The starting design is a nanobody (VHH) set against a MarR family protein from Natrialbaceae, with all three of its CDR loops touching the target. No experimental measurements enter this account: the structures and the effects on binding are all computational predictions.

Target sequence: MPEQLPEKVADEPPAARLVYLALEDGPMTVEEIVDCTGLSKKSIRDSGRLLENKGVLEIKTHPRDARKGQYRRHRSSW

Starting nanobody: QVQLVESGGGLVQVGGSLRLSCVVSGSISVLLRMGWYRQAPGKRREMVADIGPLGKANYAGSVKGRFTISRDNAKKTSYLQMNNVKPEDTGVYYCRLRRKRSYWGQGTQVTVSS

Folding the sequences together gives this model.
């Protein structure tokens, strides 16, 4: 069974929960999340917006490519 | 501290079957994409099959219809069922766990004889 998910995430759709869990390893681009989950880019982006609106995830500009987002767990949610 | 341990390799006759297992141990909360790769002498390591955390499987064309990948998340284990094996299936089979970084097992030899 996975580690405890935050209450704000626990009842979300499977894709959103998976995106959150994948970020346990640190910040990831959409492409990295595709590589480790198999989710579509659309599903990852939709999940990212949902989780960002809930305050558990943030999306920032990737340090090496400004056209890419970097997804990370929001520190204050911890 | 993540370890992948393959088992089930060995000698198998052409047309036969073999089942490989890969057990993941260590401090991780969830498995993500798992896969099987193989390498014959003098060739590059190639993807055989992978399976996402939600159960979606992908196969190399050369094994589609003969091999089946599956997973048991509770046991942190991936399986590769190899049916109707052919000489070209001979090689070292490696388990891969894909997270932000990849983890690899040390490999298990599969040899298809006759």
């Amino acid at each position: 069974m996975p580690e405890q998910l935050p209450e704000k995430v626990a009842d979300e759709p499977p894709a959103a929960r998976l995106v959150y869990l994948a970020l346990e390893d640190g910040p990831m681009t959409v492409e990295e999340i595709v590589d480790c989950t198999g989710l579509s880019k659309k599903s990852i982006r939709d999940s990212g917006r949902l989780l960002e609106n809930k305050g558990v995830l943030e999306i920032k500009t990737h340090p090496r490519d400004a056209r890419k987002g970097q997804y990370r767990r929001h520190r204050s949610s911890w | 501290q993540v370890q992948l341990v393959e088992s089930g390799g060995g000698l198998v006759q052409v047309g036969g079957s073999l089942r490989l297992s890969c057990v993941v141990s260590g401090s991780i909360s969830v498995l993500l994409r798992m896969g099987w790769y193989r390498q014959a002498p003098g060739k590059r390591r190639e993807m055989v099959a992978d399976i996402g955390p939600l159960g979606k499987a992908n196969y190399a064309g050369s094994v589609k219809g003969r091999f089946t990948i599956s997973r048991d998340n509770a046991k942190k284990t991936s399986y590769l069922q190899m049916n109707n094996v052919k000489p070209e299936d001979t090689g070292v089979y490696y388990c891969r766990l894909r997270r932000k970084r990849s983890y690899w097992g040390q490999g298990t030899q599969v040899t298809v004889s006759s």

Residues are numbered sequentially along each chain, without an antibody numbering scheme. In CDR1, the binder's S29 touches target E3 and hydrogen-bonds to E24, V30 rests on L21, and L32 lies against A22 and C36. Binder R33 hydrogen-bonds to the target backbone from V34 to C36. In CDR2, P53 and L54 cover target L18, and P53 also reaches T37. In CDR3, R99 forms salt bridges with target E24 and D25, while K100 lies along the loop from D25 to M28. Each variant is made from the current lead, the best design so far, and is compared with it.

The first substitution is G52Q in CDR2, and predicted affinity rises. Glycine has no side chain and only grazes target T37, whereas glutamine extends to rest against G38. The gain probably comes from occupying space that was empty. This variant becomes the current lead.

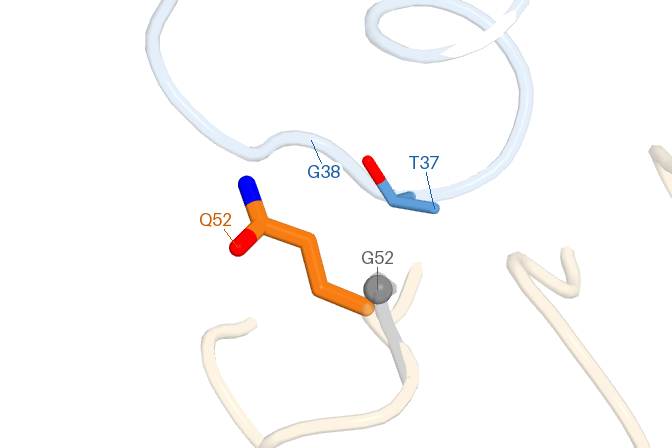
G52Q beside target T37 and G38, with the old side chain in gray, the new one in orange and target residues in blue. Only one of the repeated predictions is pictured each time, with dashes for its possible hydrogen bonds; a bond that most other predictions lack is treated as absent in the text.

Combining Q52G, P53L and K100A gives a variant that ranks far lower. Position 52 loses its contact with target G38, and leucine at 53 keeps L18 but lets go of T37. Alanine at 100 stays by the target loop without lysine's hydrogen bonds to D25 and P27. Binder R33 also loses its hold on C36, and L54 leaves L18. A new hydrogen bond from binder Y103 to D25 apparently cannot offset losses across all three loops, and no single substitution can be blamed.

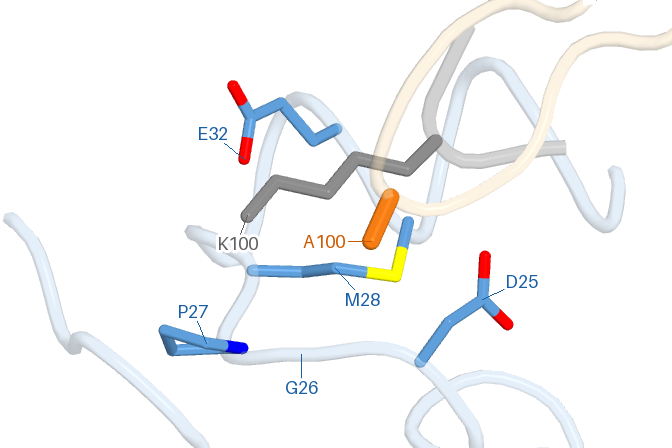
K100A with target D25, G26, P27, M28 and E32.

With R98G in CDR3, the modelled interaction gets much weaker. In the current lead, R98 lies against target D35 and C36 and forms a salt bridge with D35. The glycine variant cannot be placed on the target reliably, so its contacts are unknown. The missing charge, the missing bulk or a more flexible loop could each contribute.

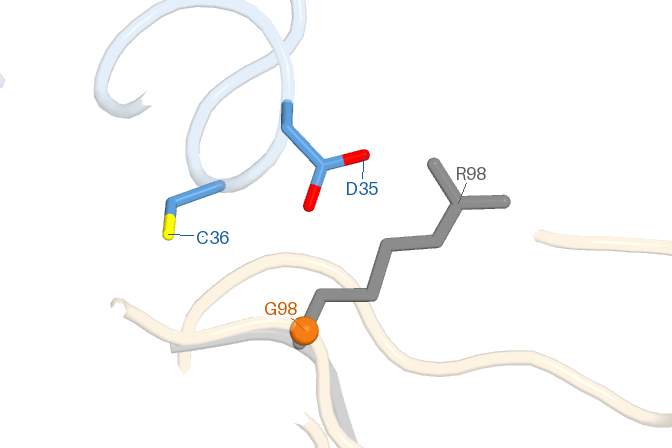
R98G with target D35 and C36.

R33H in CDR1 leaves predicted affinity about the same. Histidine reproduces what arginine does, hydrogen-bonding to the backbone of target D35, touching C36 and keeping the main-chain hydrogen bond to C36. Arginine's length and full positive charge therefore seem dispensable here. With no gain, the current lead stays.

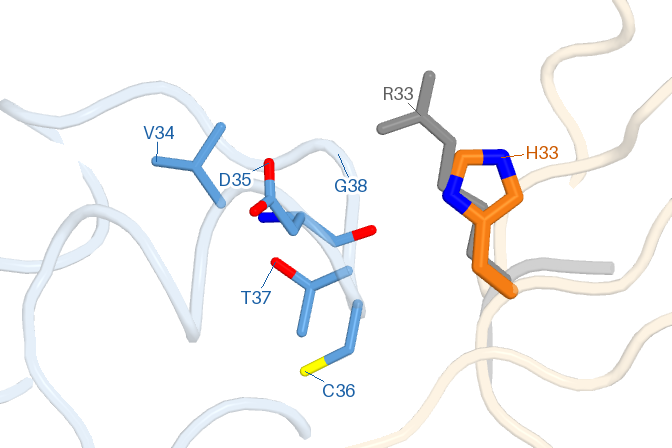
R33H beside target V34 through G38.

The substitution K100V is predicted to weaken binding. Lysine lies along target D25 and M28, bonding to D25 through its own backbone and also to the backbone of P27. Valine instead sits against E32 and D35. A short, nonpolar side chain is probably a poor partner for these acidic residues, and the hydrogen bonds to the loop are gone.

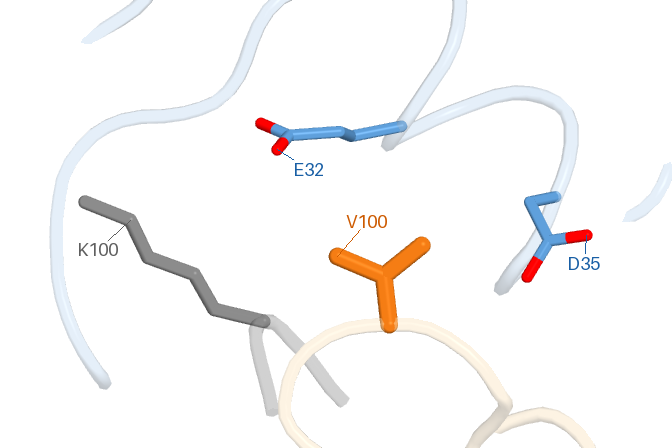
K100V with target E32 and D35, the old binder laid onto the new pose.

P53V, in CDR2, ranks lower. Proline touches both target L18 and T37, while valine keeps only L18. The two side chains are similar in size, so the lost contact, or the loss of proline's restraint on the backbone, may account for the drop.

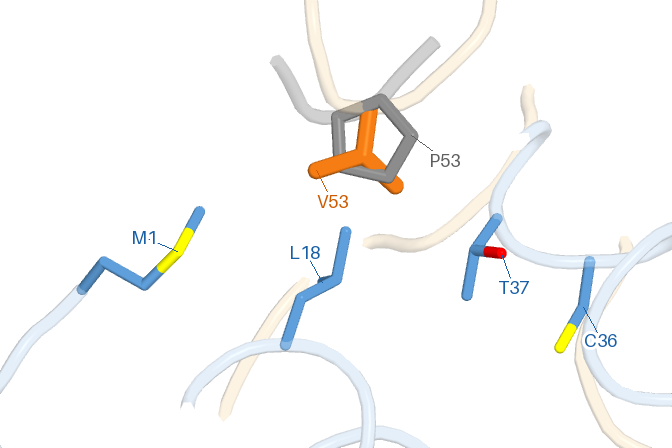
P53V with target M1, L18, C36 and T37.

Predicted affinity holds steady with S27G. This CDR1 position only brushes target E24, whether it holds serine or glycine. A side chain that does so little at the interface apparently costs little to remove, and the substitution is not kept.

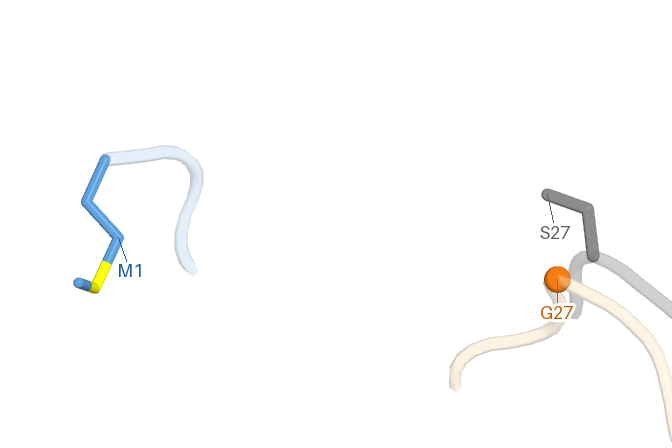
S27G near target M1.

R33W also ranks level with the current lead. Tryptophan spreads over the target from D35 to G38 and preserves the main-chain bond to C36, but gives up arginine's hydrogen bond to the D35 backbone. Meanwhile, binder R98 trades its salt bridge with D35 for a hydrogen bond to that residue's backbone. Gains and losses may cancel, a reminder that covering more surface need not improve a design.

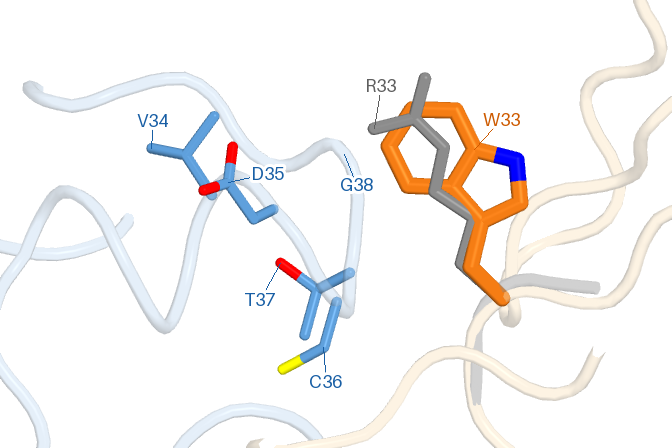
R33W beside target V34 through G38.

When P53I, R99T and K100L are made together, predicted affinity falls. Isoleucine retains proline's contacts with target L18 and T37. Threonine at 99 hydrogen-bonds to D25 but cannot form arginine's salt bridges, and leucine at 100 lines the loop from D25 to M28 without lysine's hydrogen bonds. Elsewhere, binder Q52 shifts from G38 toward D35 and T37, and R33 loses its main-chain bond to C36. The loss of polar contacts in CDR3 is a plausible cause, though the effects cannot be separated.

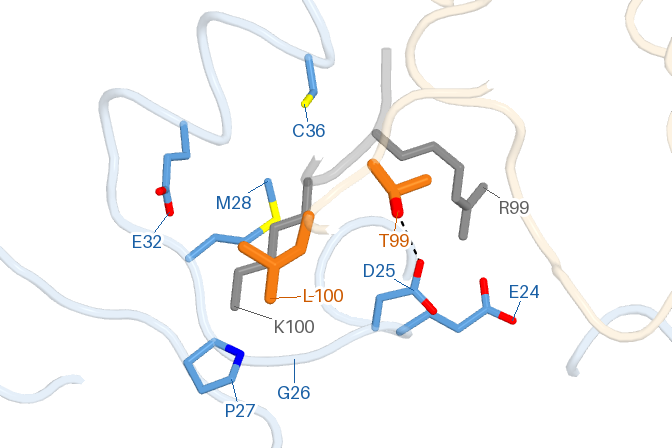
K100L and R99T with target E24 through M28, E32 and C36.

R99I on its own is predicted to weaken binding greatly. Arginine pairs with target E24 and D25 and lies against D25, whereas isoleucine hardly reaches D25 or C36. The damage spreads: binder S29 loses its backbone bond to E24, and K100 comes away from D25. A short side chain branched close to the backbone may be unable to keep this part of the interface seated.

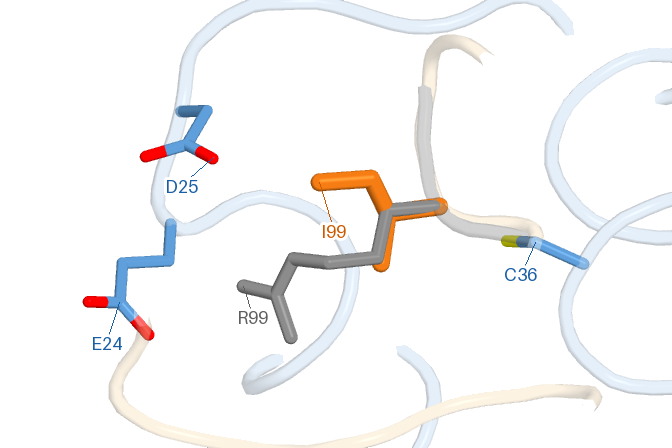
R99I with target E24, D25 and C36.

The next variant carries I28L, R33L and P53Y, and the modelled interaction gets stronger. Leucine at 28 remains marginal, skimming target E24 and D25. Leucine at 33 keeps the contact with C36 but drops arginine's hydrogen bonds. Tyrosine at 53 covers L18 and T37 and now makes the main-chain bond to C36.

Around them, binder Q52 gains hydrogen bonds to the backbone of V34 and D35, and binder L32 reaches target M28, although K100 loses its hold on D25. CDR2 appears to take over the job of bonding to the end of this target helix. No substitution can be credited alone, and all three pass into the new current lead.

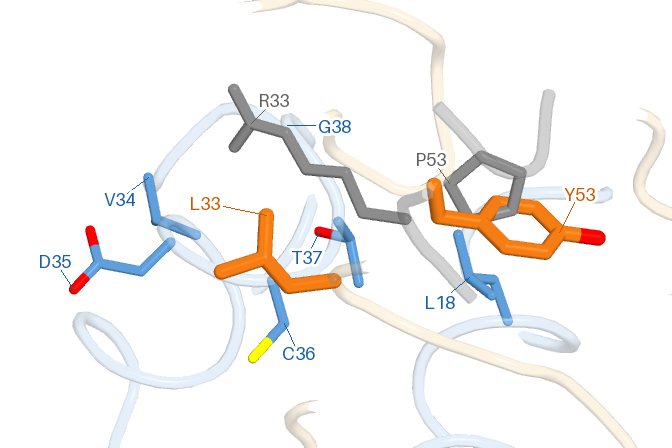
P53Y and R33L with target L18 and V34 through G38.

R99M ranks higher. In the current lead, arginine forms salt bridges with target E24 and D25 and hydrogen-bonds to the backbone of L21 and A22. Methionine keeps only the close contact with D25, but its neighbors gain: binder R98 meets C36, K100 returns to D25, and R101 bonds to D25 through its backbone.

Charge at 99 is thus not essential in this setting. Methionine is long and unbranched, like the stem of arginine, and may let the loop settle where isoleucine does not, although isoleucine was tried on an earlier lead. R99M is carried forward.

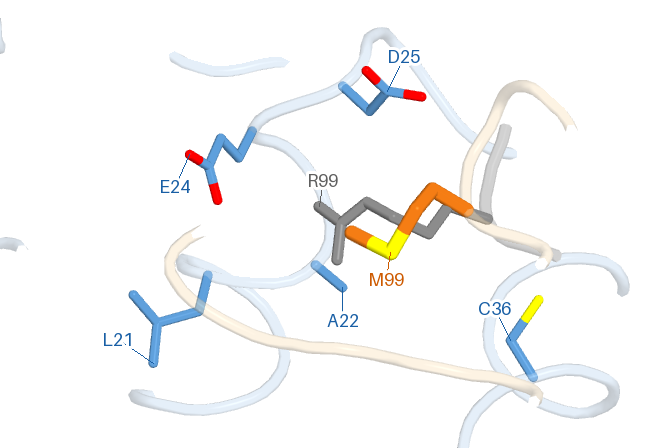
R99M with target L21, A22, E24, D25 and C36.

Predicted affinity falls sharply with S29Y, L32W and L33I together in CDR1. Tyrosine at 29 rests on target P2 and L21 and keeps the backbone bond to E24, but lacks serine's side-chain bonds to E3 and E24. Tryptophan at 32 loses A22, and isoleucine at 33 moves from C36 to D35. Binder L28 and V30 gain contacts, but Q52 loses its close fit against C36 and T37, and Y53 leaves T37. The added bulk in CDR1 may be pushing CDR2 out of place.

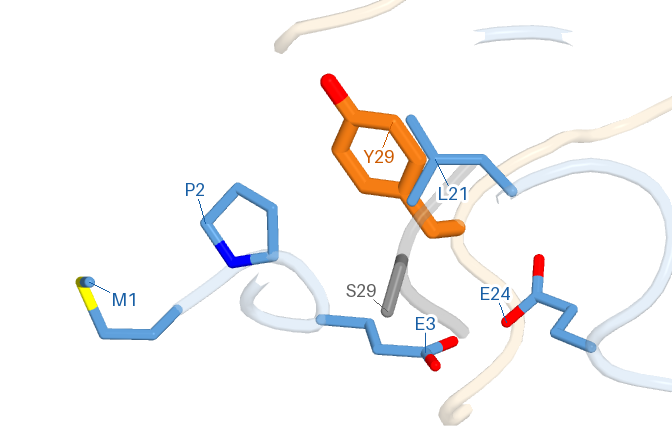
S29Y with target M1, P2, E3, L21 and E24.

S29N makes no appreciable difference to the ranking. Asparagine keeps the hydrogen bonds to target E24, bonds to the backbone of E3 and also touches P2, while binder V30 adds a backbone bond to E24. Either small polar residue seems to suit this acidic edge, and serine stays.

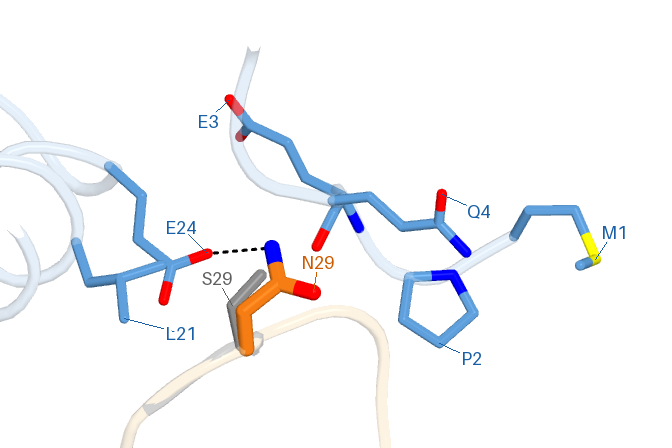
S29N with target M1 through Q4, L21 and E24.

With R98L, the modelled interaction is about as strong as before. Leucine gives up the salt bridge with target D35 but still lies against C36. Set beside the earlier glycine variant, this suggests that having a side chain to cover C36 or support the loop matters more than charge. The current lead keeps its arginine.

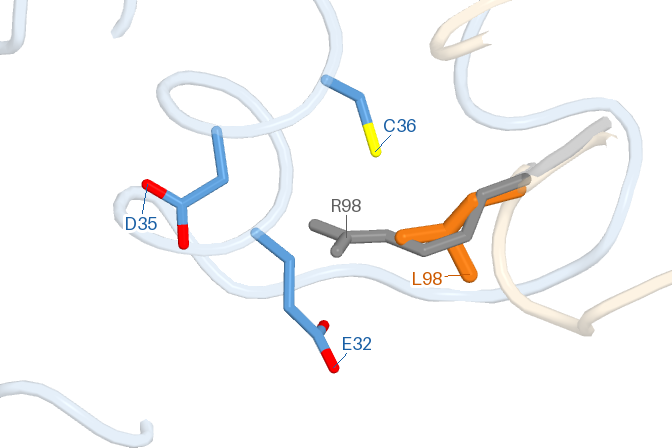
R98L with target E32, D35 and C36.

The combination of S29H, L32I and Y103H ranks much lower. Histidine at 29 holds target E24 but loses E3. Isoleucine at 32 gives up target M28 while picking up L21 and T37, and histidine at 103 keeps the hydrogen bond to D25 without tyrosine's snug contact. Binder Q52 loses its bonds to the backbone of V34 and D35 and its contact with C36. That disruption may outweigh the new contacts made by binder L28, M99 and K100, but its source is not isolated.

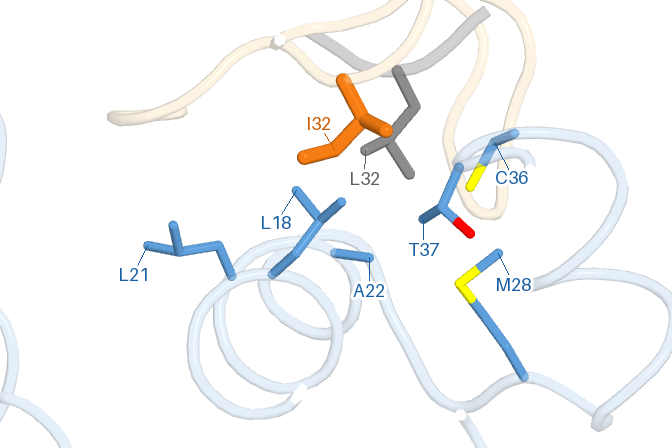
L32I with target L18, L21, A22, M28, C36 and T37.

R101F leaves the ranking essentially unchanged. Phenylalanine loses arginine's salt bridge and side-chain contact with target D25, yet the backbone bond to D25 survives and binder K100 adds one of its own. The main chain seems to do the useful work at this position. The substitution is not adopted.

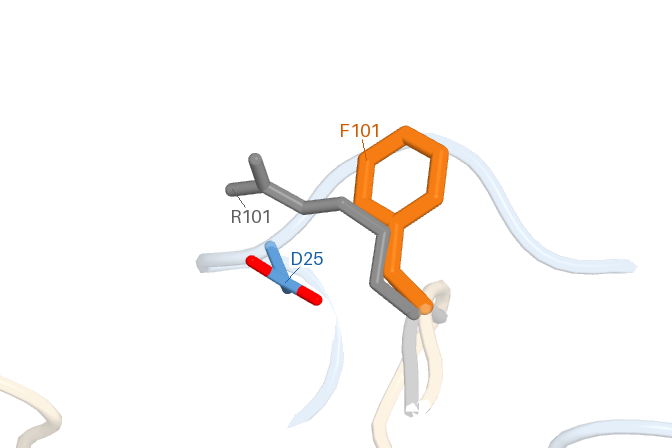
R101F with target D25.

S27G, tried again on the present lead, has no clear effect on predicted affinity. Serine makes only glancing contact with target E3 and E24, and glycine still skims E24. The position remains peripheral, and serine is retained.

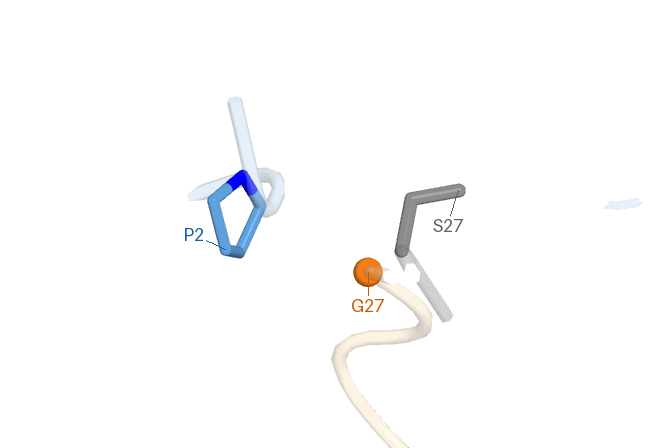
S27G near target P2.

The single substitution L32F is predicted to weaken binding substantially. Leucine sits among target A22, M28 and C36. Phenylalanine keeps A22 and C36 and adds L18, L21 and T37, but loses M28. Binder Q52 gains D35 while leaving T37, and R98 leaves C36. Since the variants with tryptophan or isoleucine here also ranked far lower, albeit with other substitutions, this site probably selects for leucine's shape as well as its hydrophobicity.

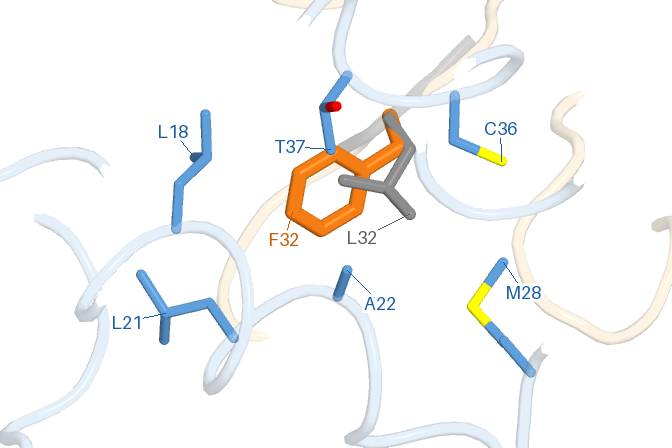
L32F with target L18, L21, A22, M28, C36 and T37.

The best design overall is the lead established by R99M, which carries I28L, R33L, G52Q, P53Y and R99M. It ranks far higher than the starting design, and its interface is predicted with confidence.

Final nanobody: QVQLVESGGGLVQVGGSLRLSCVVSGSLSVLLLMGWYRQAPGKRREMVADIQYLGKANYAGSVKGRFTISRDNAKKTSYLQMNNVKPEDTGVYYCRLRMKRSYWGQGTQVTVSS

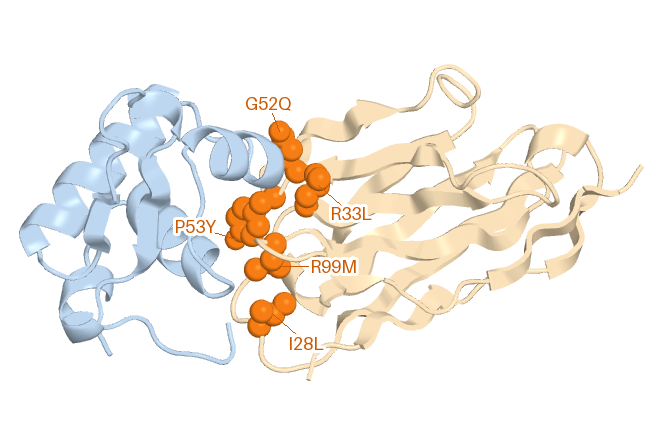
The whole final complex, with the target in pale blue, the binder in pale orange and the side chains that differ from the start as orange spheres.

For this target, the predictions favor a binder that covers the nonpolar patch around L18, L21, A22 and C36 while hydrogen-bonding to the backbone from V34 to T37. Leucine is preferred at binder position 32, flanked by V30 on target L21 and L33 on C36. In CDR2, glutamine at 52 bonds to the target backbone, while Y53 and L54 make main-chain bonds to C36 and T37, with the tyrosine also covering L18.

Along the acidic stretch at target E24 and D25, the predictions favor a small polar residue at binder position 29, a long, flexible methionine at 99 and lysine at 100, with Y103 also bonding to D25. Position 98 appears to need a substantial side chain, but charge is optional there and at 101. Position 27 tolerates glycine, and 33 accepts quite different side chains.

The substitutions to avoid are phenylalanine at 32, glycine at 98, isoleucine at 99 and valine at 53 or 100. Combinations that loosen Q52's hold on the target also fare poorly, even when they add contacts elsewhere.